The target is an AraC-type arabinose-binding/dimerisation domain-containing protein from Bacillota.

Target sequence: MQELIFSVFPNENFVDLGLYQYGWEQCEPSHSYGPAARNHYLFHYVISGTGTLMADDSNGNTQTYQVKSGQGFMLFPGQITTYSADHDLPWEYVWVEFDGLRAKGAVELAGLSMNQPIYHARSKDLRENMMNEMMYLVEHRDMPPPASDRTRIFIPGFSNPFHHPYVRPEDGPSP

Starting minibinder: MRRFVLDEEEFREFLRLLKERRPPSPRLQSLANVRRAVVYVIDDDFGPLFKMDLTTRSGRRIMMGMPGDDAALEFLER

Co-folded model of the target and the binder:
């Protein structure tokens, strides 16, 4: 398994991998999104609780997945999806929505597709690393001052071999 | 870092402005039940970032971030 962290770029002048939005939520019981489609990749990582994803596969057939703590799910551009938190054990999850020239390749390298949208961390170390990287984006009290250059996305199956929080745009593919 | 506290009515207007400059977003549409928001404007090398700490009517928390835009920023600064 290769580990790589991509820089998140707040505007679309850098086309390698761009952030649309990210967050963390304590879902209400039975909280539901969809049916809907979007033009970006959207990855959720489940911290606690359980729920369901209904998502079209590559043939257009709707598949249903149970998703719980330690797993994640990827929504793909143009895919019609509905996901719902359980009534009794609603999700707590983090998410990142992104696109860019490198997004498809990164998602494929992580082993995810419309036919296999469920991420399952293979070890306790990978689960902890995923949690730490996703939560870094959403921490409010630890957010650096306005001059900070610490922004990143962690995509499943990738981790950063670098120890600094920023990857310069010139390190991306082009031309 | 600049910090803005919005009540429910103020957040509803802020949310409307966010939606005008962006493709339709199920996530943004789901925020109708927010009663209070704290919005941080964070400047980084690639422009302003909005980070929001949201509290729903039931008391649950949502924390989210997205690239900022000029219209929503002007609303916060008025």
């Amino acid at each position: 398994m290769q580990e790589l962290i991509f820089s998140v770029f707040p505007n679309e002048n850098f086309v390698d991998l761009g952030l649309y939005q990210y967050g963390w939520e304590q879902c209400e019981p039975s909280h539901s999104y969809g049916p809907a489609a979007r033009n970006h990749y959207l990855f959720h990582y489940v911290i606690s609780g359980t729920g369901t994803l209904m998502a079209d596969d590559s043939n257009g057939n709707t598949q249903t997945y149970q998703v719980k703590s330690g797993q994640g799910f990827m929504l793909f551009p143009g895919q019609i999806t509905t996901y719902s938190a359980d009534h009794d054990l609603p999700w707590e999850y983090v998410w990142v929505e992104f696109d860019g020239l490198r997004a498809k390749g990164a998602v494929e390298l992580a082993g995810l597709s419309m036919n296999q949208p469920i991420y399952h961390a293979r070890s306790k170390d990978l689960r902890e690393n995923m949690m730490n990287e996703m939560m870094y984006l959403v921490e409010h009290r630890d957010m650096p001052p306005p001059a900070s250059d610490r922004t990143r996305i962690f995509i499943p199956g990738f981790s950063n071999p670098f120890h600094h929080p920023y990857v310069r745009p010139e390190d991306g593919p082009s031309p | 870092m600049r910090r803005f506290v919005l009540d429910e009515e103020e957040f509803r207007e802020f949310l409307r402005l966010l939606k005008e400059r962006r493709p339709p977003s199920p996530r943004l549409q789901s925020l109708a039940n927010v009663r209070r928001a704290v919005v941080y404007v964070i400047d980084d090398d690639f422009g302003p970032l909005f980070k929001m700490d949201l509290t729903t009517r039931s008391g649950r928390r949502i924390m989210m971030g997205m690239p900022g835009d000029d219209a929503a920023l002007e609303f916060l600064e008025r």

All structures and binding outcomes here are computed predictions, and none has been measured.

## Trial 1: positions 30 and 42

The binder's Ser30 goes to Arg and Ile42 to Val. Ser30, in helix 2, rests against target Tyr33, while Ile42, in strand 2, grazes target Pro144 and Pro146.

The result is predicted to bind more tightly and becomes the parent, the design on which further edits are made. Arg30 keeps Tyr33 and hydrogen bonds to the target's His31 and Ser32 backbone, while Val42 settles against target Met143 and Pro144. Arginine's reach probably helps, but the whole binder also shifts, so credit is hard to assign.

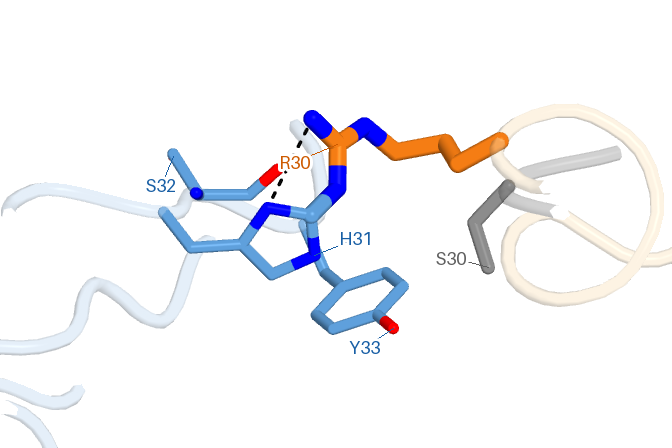
Ser30 to Arg, with the old side chain gray, the new one orange, and target His31, Ser32 and Tyr33 blue. Only one of the repeated predictions is pictured each time, with dashes for its possible hydrogen bonds; the discussion ignores those that don't recur across predictions.

## Trial 2: positions 17 and 26

Leu17 goes to Ile and Pro26 to His. Leu17, in helix 1, has no stable contact with the target; Pro26, in helix 2, leans on target Ala36.

The pair gives a much worse predicted binder and is dropped. Ile17 stays out of contact, and His26 only brushes target Tyr33, Leu42, Tyr83 and Glu97. Binder Arg27 and Arg30 each lose a hydrogen bond, so proline may help position this helix.

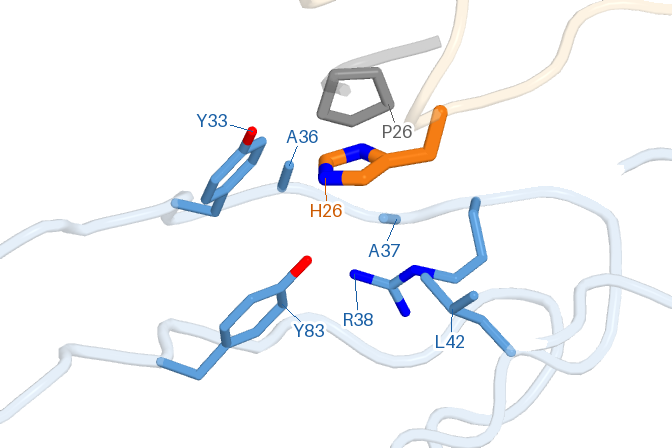
Pro26 to His, near target Tyr33, Ala36, Leu42 and Tyr83.

## Trial 3: positions 26, 49 and 53

Pro26 to His is combined with Leu49 to Trp and Asp53 to Asn, both in strand 3. Pro26 touches target Ala36, Leu49 skims target Tyr22 and Pro145, and Asp53 has no lasting partner.

On this prediction, binding would be weaker, so the parent stays. His26 meets target Tyr33, Trp49 covers target Leu19 and Tyr22, and Asn53 remains unengaged. Binder Asp44 loses its salt bridge to target Arg150. Histidine, shared with trial 2, is a plausible but unproven culprit.

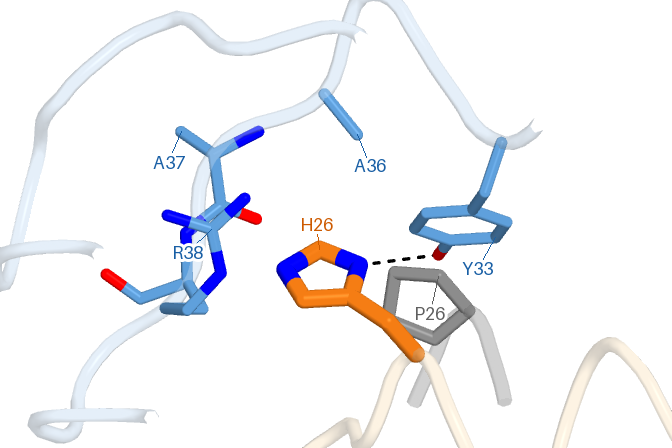
Pro26 to His, beside target Tyr33, Ala36 and Arg38.

## Trial 4: positions 25, 49 and 65

Ser25 goes to Asp, Leu49 to Trp and Gly65 to Ala. Ser25, in a loop, grazes target Gln21, as Leu49 does target Tyr22 and Pro145. Gly65, in strand 4, pairs backbone to backbone with Tyr22.

Swapped into the parent, these edits boost predicted binding, and all are kept. Asp25 hydrogen bonds to Gln21, Trp49 packs against the target's Leu19, Tyr22 and Pro145, and Ala65 adds a methyl against Tyr22 without breaking the pairing. Better filling of this nonpolar patch is a likely contributor.

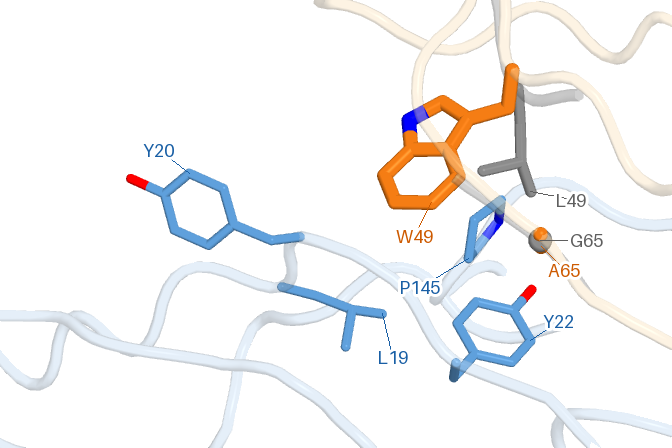
Leu49 to Trp and Gly65 to Ala, with target Leu19, Tyr22 and Pro145.

## Trial 5: positions 16, 39 and 53

Arg16 goes to Ala, Val39 to Ile and Asp53 to Asn. Arg16 in helix 1 and Val39 in strand 2 make no consistent target contact, but Asp53 now forms a salt bridge with target Arg141.

This binder is likely tighter than the parent and replaces it. Asn53 hydrogen bonds to the Arg141 backbone instead, and binder Tyr40 moves onto target Met143 and Pro144. Ala16 and Ile39 still touch nothing on the target, so the contacts do not clearly explain the gain.

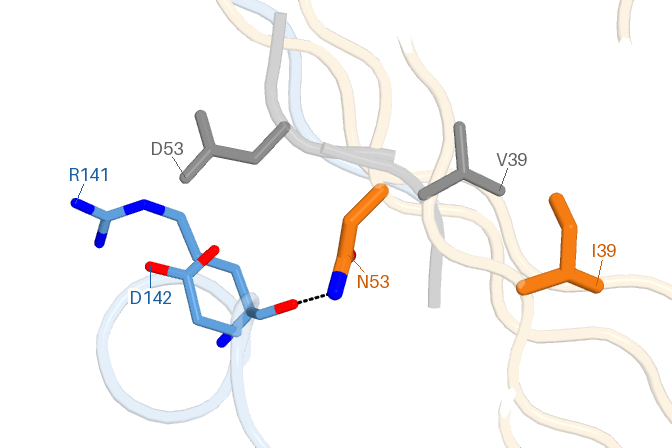
Asp53 to Asn and Val39 to Ile, with target Arg141 and Asp142.

## Trial 6: positions 27, 51 and 65

Arg27 goes to Pro, Lys51 to Tyr and Ala65 to Leu. Arg27 hydrogen bonds to the target's Gln21, His44 and Tyr83, pairs with Glu25 and lies against Tyr33 and Trp95. Lys51, in strand 3, bonds to the backbone of target His140 and Met143 and pairs with Asp149. Ala65 sits against target Tyr22.

The model gives a far worse binder, which is set aside. The pose shifts, Pro27 makes no polar contacts, and Tyr51 keeps the His140 bond but loses the salt bridge. Leu65 still holds Tyr22. Removing two well-partnered positive charges probably accounts for much of the loss.

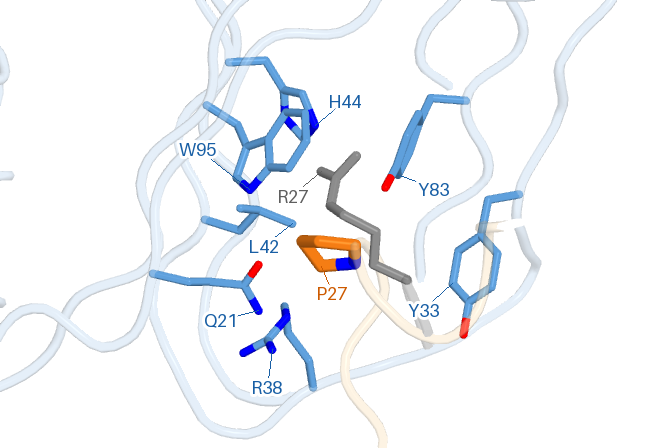
Arg27 to Pro, among target Gln21, His44, Tyr83 and Trp95.

## Trial 7: positions 26, 42 and 63

Pro26 goes to Ile, Val42 to Trp and Met63 to Leu. Pro26 now touches target Tyr33, and Val42 target Pro145. Met63, in strand 4, lies across the target's Tyr22, Gly23, Trp24 and Arg141.

These edits would weaken predicted binding greatly and are not kept. Ile26 and Trp42 add contact with target Ala36 and Pro144 respectively, but Leu63 loses Tyr22 and Gly23, and binder Lys51 loses its salt bridge. Methionine's flexible chain may fit better than branched leucine, and tryptophan may disturb the neighbouring target loop.

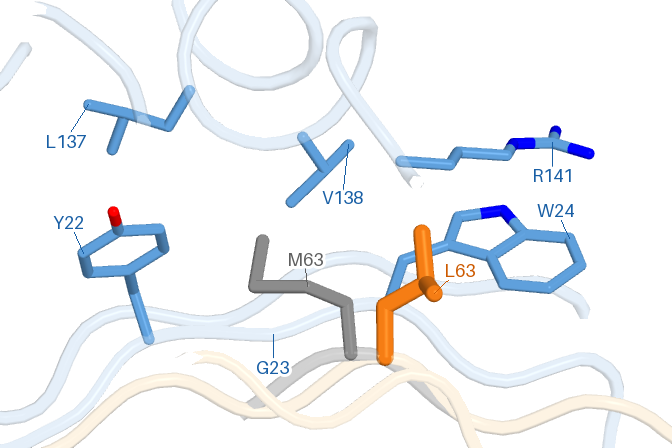
Met63 to Leu, with target Tyr22, Gly23, Trp24 and Arg141.

## Trial 8: positions 40, 46 and 65

Tyr40 goes to Arg, Phe46 to Leu and Ala65 to Glu. Tyr40, in strand 2, covers the target from Met143 to Pro145. Phe46, in a loop, touches target Pro10, and Ala65 touches target Tyr22.

In the parent, these changes severely impair predicted binding and are discarded. Arg40 retains only Pro144 and Leu46 disengages, although Glu65 gains a hydrogen bond to Tyr22. Aromatic rings stack well on proline, so losing both is probably costly.

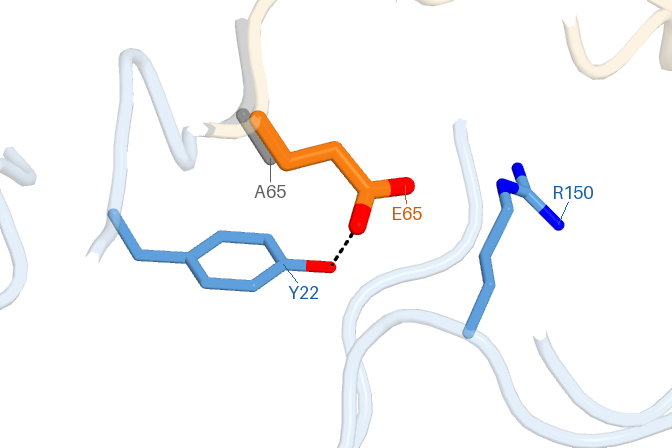
Ala65 to Glu, near target Tyr22 and Arg150.

## Trial 9: positions 25, 30 and 58

Asp25 goes to Ile, Arg30 to Glu and Ser58 to Asn. Asp25 bonds to target Gln21 and pairs with target Arg38, and Arg30 holds target Ser32 and Tyr33. Ser58, in a loop, hydrogen bonds to target Glu28.

The variant is likely much looser than the parent, which stays. Ile25 and Glu30 merely pack against Gln21 and Tyr33, while Asn58 hardly reaches Glu28. Binder Thr56 also releases Glu28. The penalty is plausibly spread over these lost polar contacts.

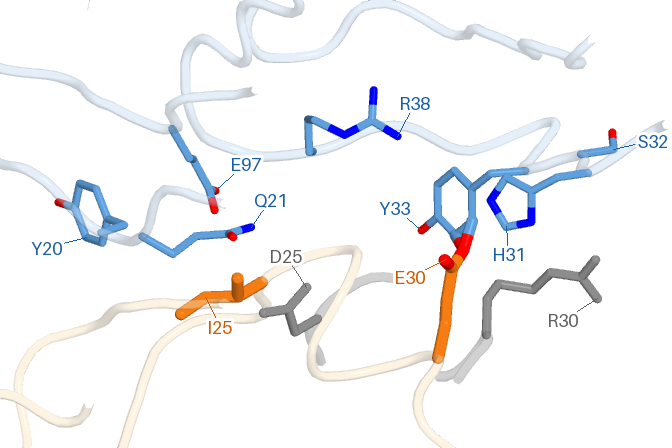
Arg30 to Glu and Asp25 to Ile, with target Gln21, Ser32, Tyr33 and Arg38.

## Trial 10: positions 27, 58 and 61

Arg27 goes to Gln, Ser58 to Tyr and Arg61 to His. Arg27 holds its polar network, and Ser58 bonds to target Glu28. Arg61, in strand 4, lies on target Trp24, pairs its backbone with Gln26 and forms a salt bridge with Asp142.

This makes a far worse predicted binder and is dropped. Gln27 only packs against target Gln21 and Trp95, Tyr58 grazes Glu28, and His61 keeps just Trp24. Glutamine seems to lack the reach and charge needed, though all three sites lose bonds.

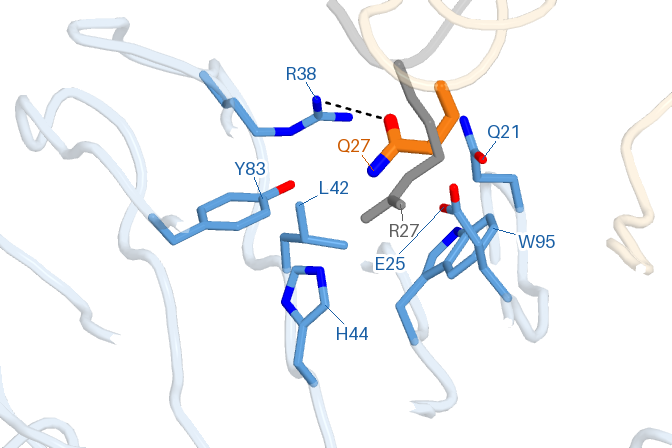
Arg27 to Gln, with target Gln21, Glu25, His44, Tyr83 and Trp95.

## Trial 11: positions 44, 62 and 63

Asp44 goes to Glu, Ile62 to Thr and Met63 to Glu. Asp44, in a loop, pairs with target Arg150. Ile62, in strand 4, touches target Glu25, and Met63 spans target Tyr22 to Trp24 and Arg141.

On this prediction, binding would be much weaker, and the parent stands. The binder shifts, Glu44 loses Arg150, and Thr62 keeps Glu25. Glu63 gains a salt bridge to Arg141 but, like leucine, gives up Tyr22 and Gly23, suggesting that fit matters more here than charge.

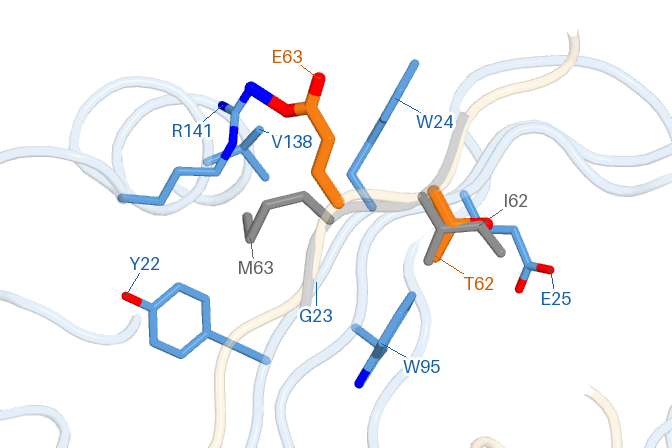
Met63 to Glu and Ile62 to Thr, with target Tyr22, Trp24, Glu25 and Arg141.

## Trial 12: positions 40 and 65

Tyr40 goes to Thr and Ala65 to Glu. Tyr40 lies over target Met143 to Pro145, and Ala65 against target Tyr22.

Introduced into the parent, the pair sharply reduces predicted binding and is not retained. Thr40 loses the target altogether. Glu65 again bonds to Tyr22, but binder Trp49 comes off that ring, perhaps through crowding. As in trial 8, losing tyrosine cannot be separated from adding glutamate.

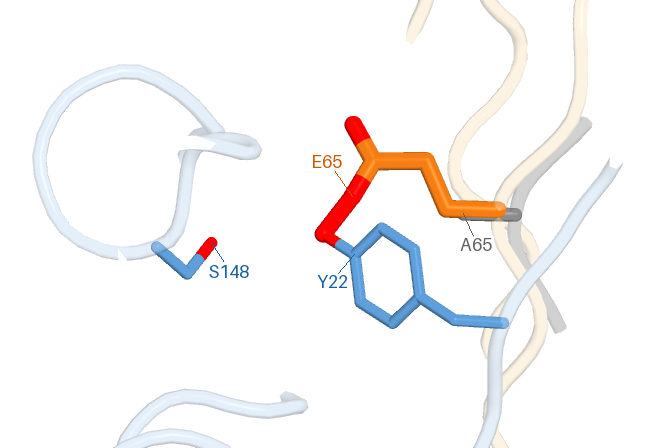
Ala65 to Glu, beside target Tyr22 and Ser148.

## Trial 13: positions 27, 51 and 62

Arg27 goes to Gln, Lys51 to Asn and Ile62 to Ala. Arg27 and Lys51 carry hydrogen bonds and salt bridges to target Glu25 and Asp149 respectively, while Ile62 touches Glu25.

Binding is likely looser than the parent's, so these edits are dropped. Gln27 again only packs, Asn51 touches just target Pro144, and Ala62 keeps its contact. Binder Arg30 picks up Glu25, which apparently cannot make up for the lost bonds.

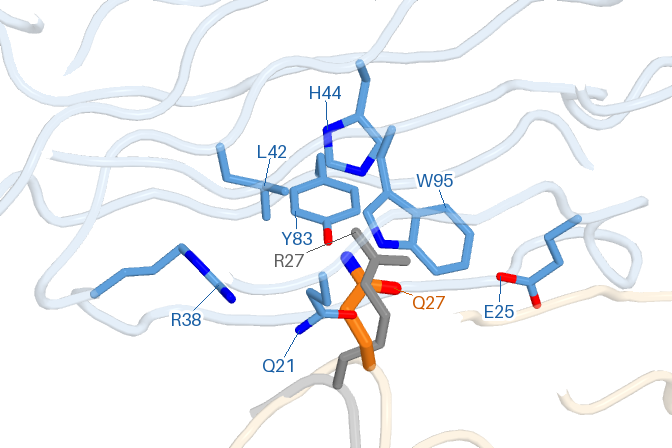
Arg27 to Gln, amid target Gln21, Glu25, His44 and Trp95.

## Trial 14: positions 51, 53 and 62

Lys51 goes to Ala, Asn53 to His and Ile62 to Asn. Lys51 grips the target's His140, Met143 and Asp149, Asn53 bonds to the target Arg141 backbone, and Ile62 rests on target Glu25.

The outcome is a much poorer predicted binder, leaving the parent in place. His53 and Asn62 keep their partners, but Ala51 reaches nothing, and binder Tyr40, Val42 and Trp49 shed contacts. Lysine's removal is the likeliest cause.

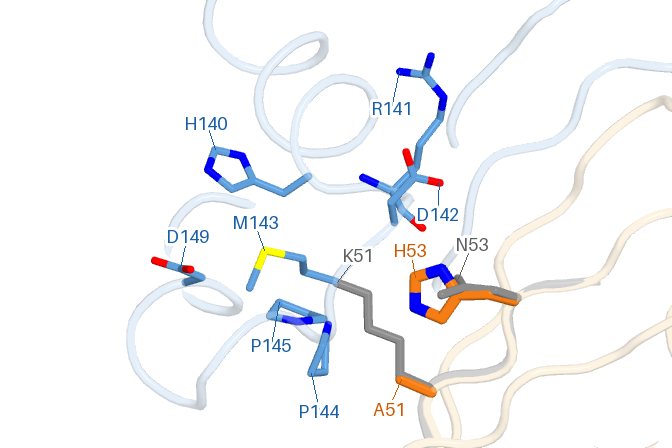
Lys51 to Ala and Asn53 to His, with target His140, Arg141, Met143 and Asp149.

## Trial 15: positions 1, 61 and 64

Met1 goes to Gln, Arg61 to Asp and Met64 to Ala. Met1 touches target Pro144, and Met64, in strand 4, target Trp95. Arg61 pairs with target Asp142 but sits near the like-charged Arg141.

The model would make binding far weaker, and the edits are discarded. Gln1 disengages, while Asp61 keeps its backbone bonds and trades Asp142 for Arg141. Ala64 still touches Trp95, presumably burying less surface. The contacts single out no cause.

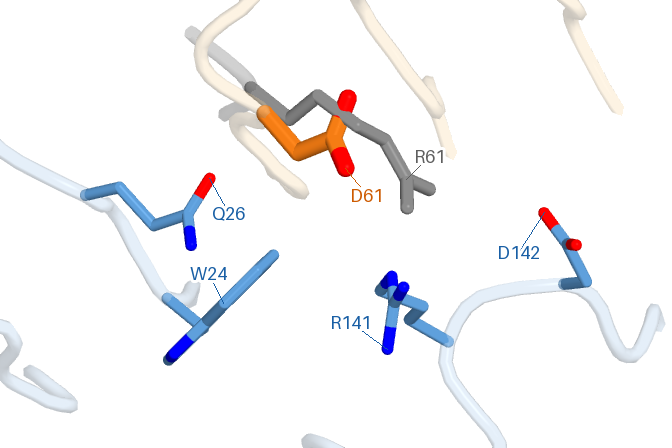
Arg61 to Asp, with target Trp24, Gln26, Arg141 and Asp142.

## Trial 16: positions 25, 27 and 60

Asp25 goes to Glu, Arg27 to Glu and Arg60 to Lys. Asp25 holds target Gln21 and Arg38, and Arg27 makes its network close to that same arginine. Arg60, in strand 4, pairs with target Glu28 and bonds to the Cys27 backbone.

Placed in the parent, these edits badly impair predicted binding and are not kept. Binder Glu25 loses contact, and Lys60 loses both polar interactions. Glu27 pairs with Arg38 but abandons the target's Glu25, His44 and Tyr83, probably a poor exchange.

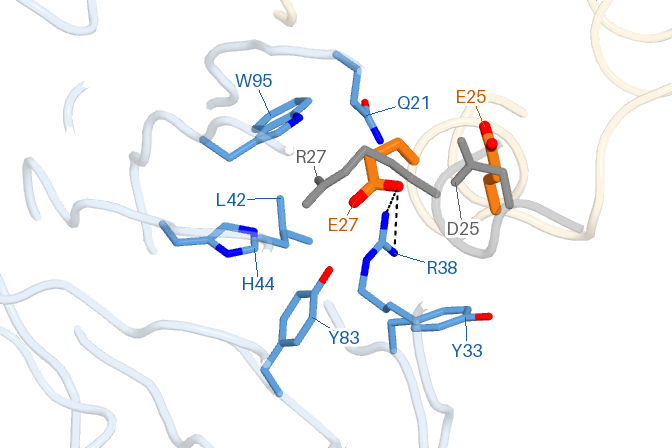
Arg27 to Glu and Asp25 to Glu, with target Gln21, Arg38, His44 and Tyr83.

## What the target wants

The best design comes from trial 5 and is predicted to bind far better than the start, with a confidently modelled interface.

Final sequence: MRRFVLDEEEFREFLALLKERRPPDPRLQRLANVRRAVIYVVDDDFGPWFKMNLTTRSGRRIMMAMPGDDAALEFLER

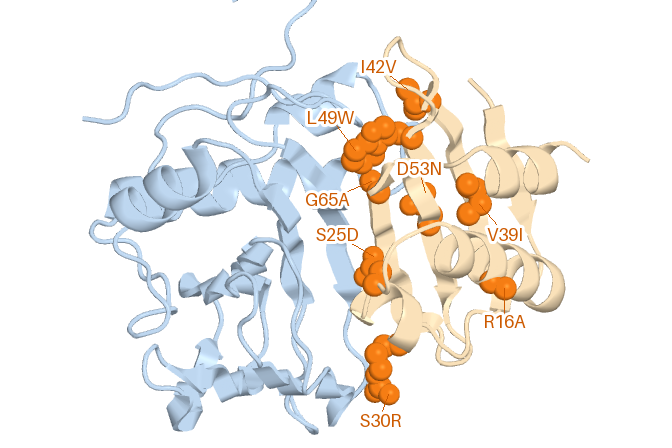
The final complex, with the target pale blue, the binder pale orange and side chains changed from the start as orange spheres.

Since edits always came in groups, preferences at single positions are inferences. The predictions favor a binder strand paired with the backbone of target Tyr22, Trp24 and Gln26, carrying a flexible methionine at 63 and a small alanine at 65. They favor long, positive side chains at binder Arg27, Arg30, Lys51, Arg60 and Arg61, especially 27 and 51, which combine salt bridges with several hydrogen bonds.

Aromatics suit binder positions 40, 46 and 49, against the target's prolines and Tyr22. Short aspartates at 25 and 44 reach target Arg38 and Arg150 where glutamates do not, while proline at 26 and serine at 58 are best left alone.

The predictions argue against shortening or reversing the positive side chains, removing the aromatic rings, or giving up an established fit for one new salt bridge.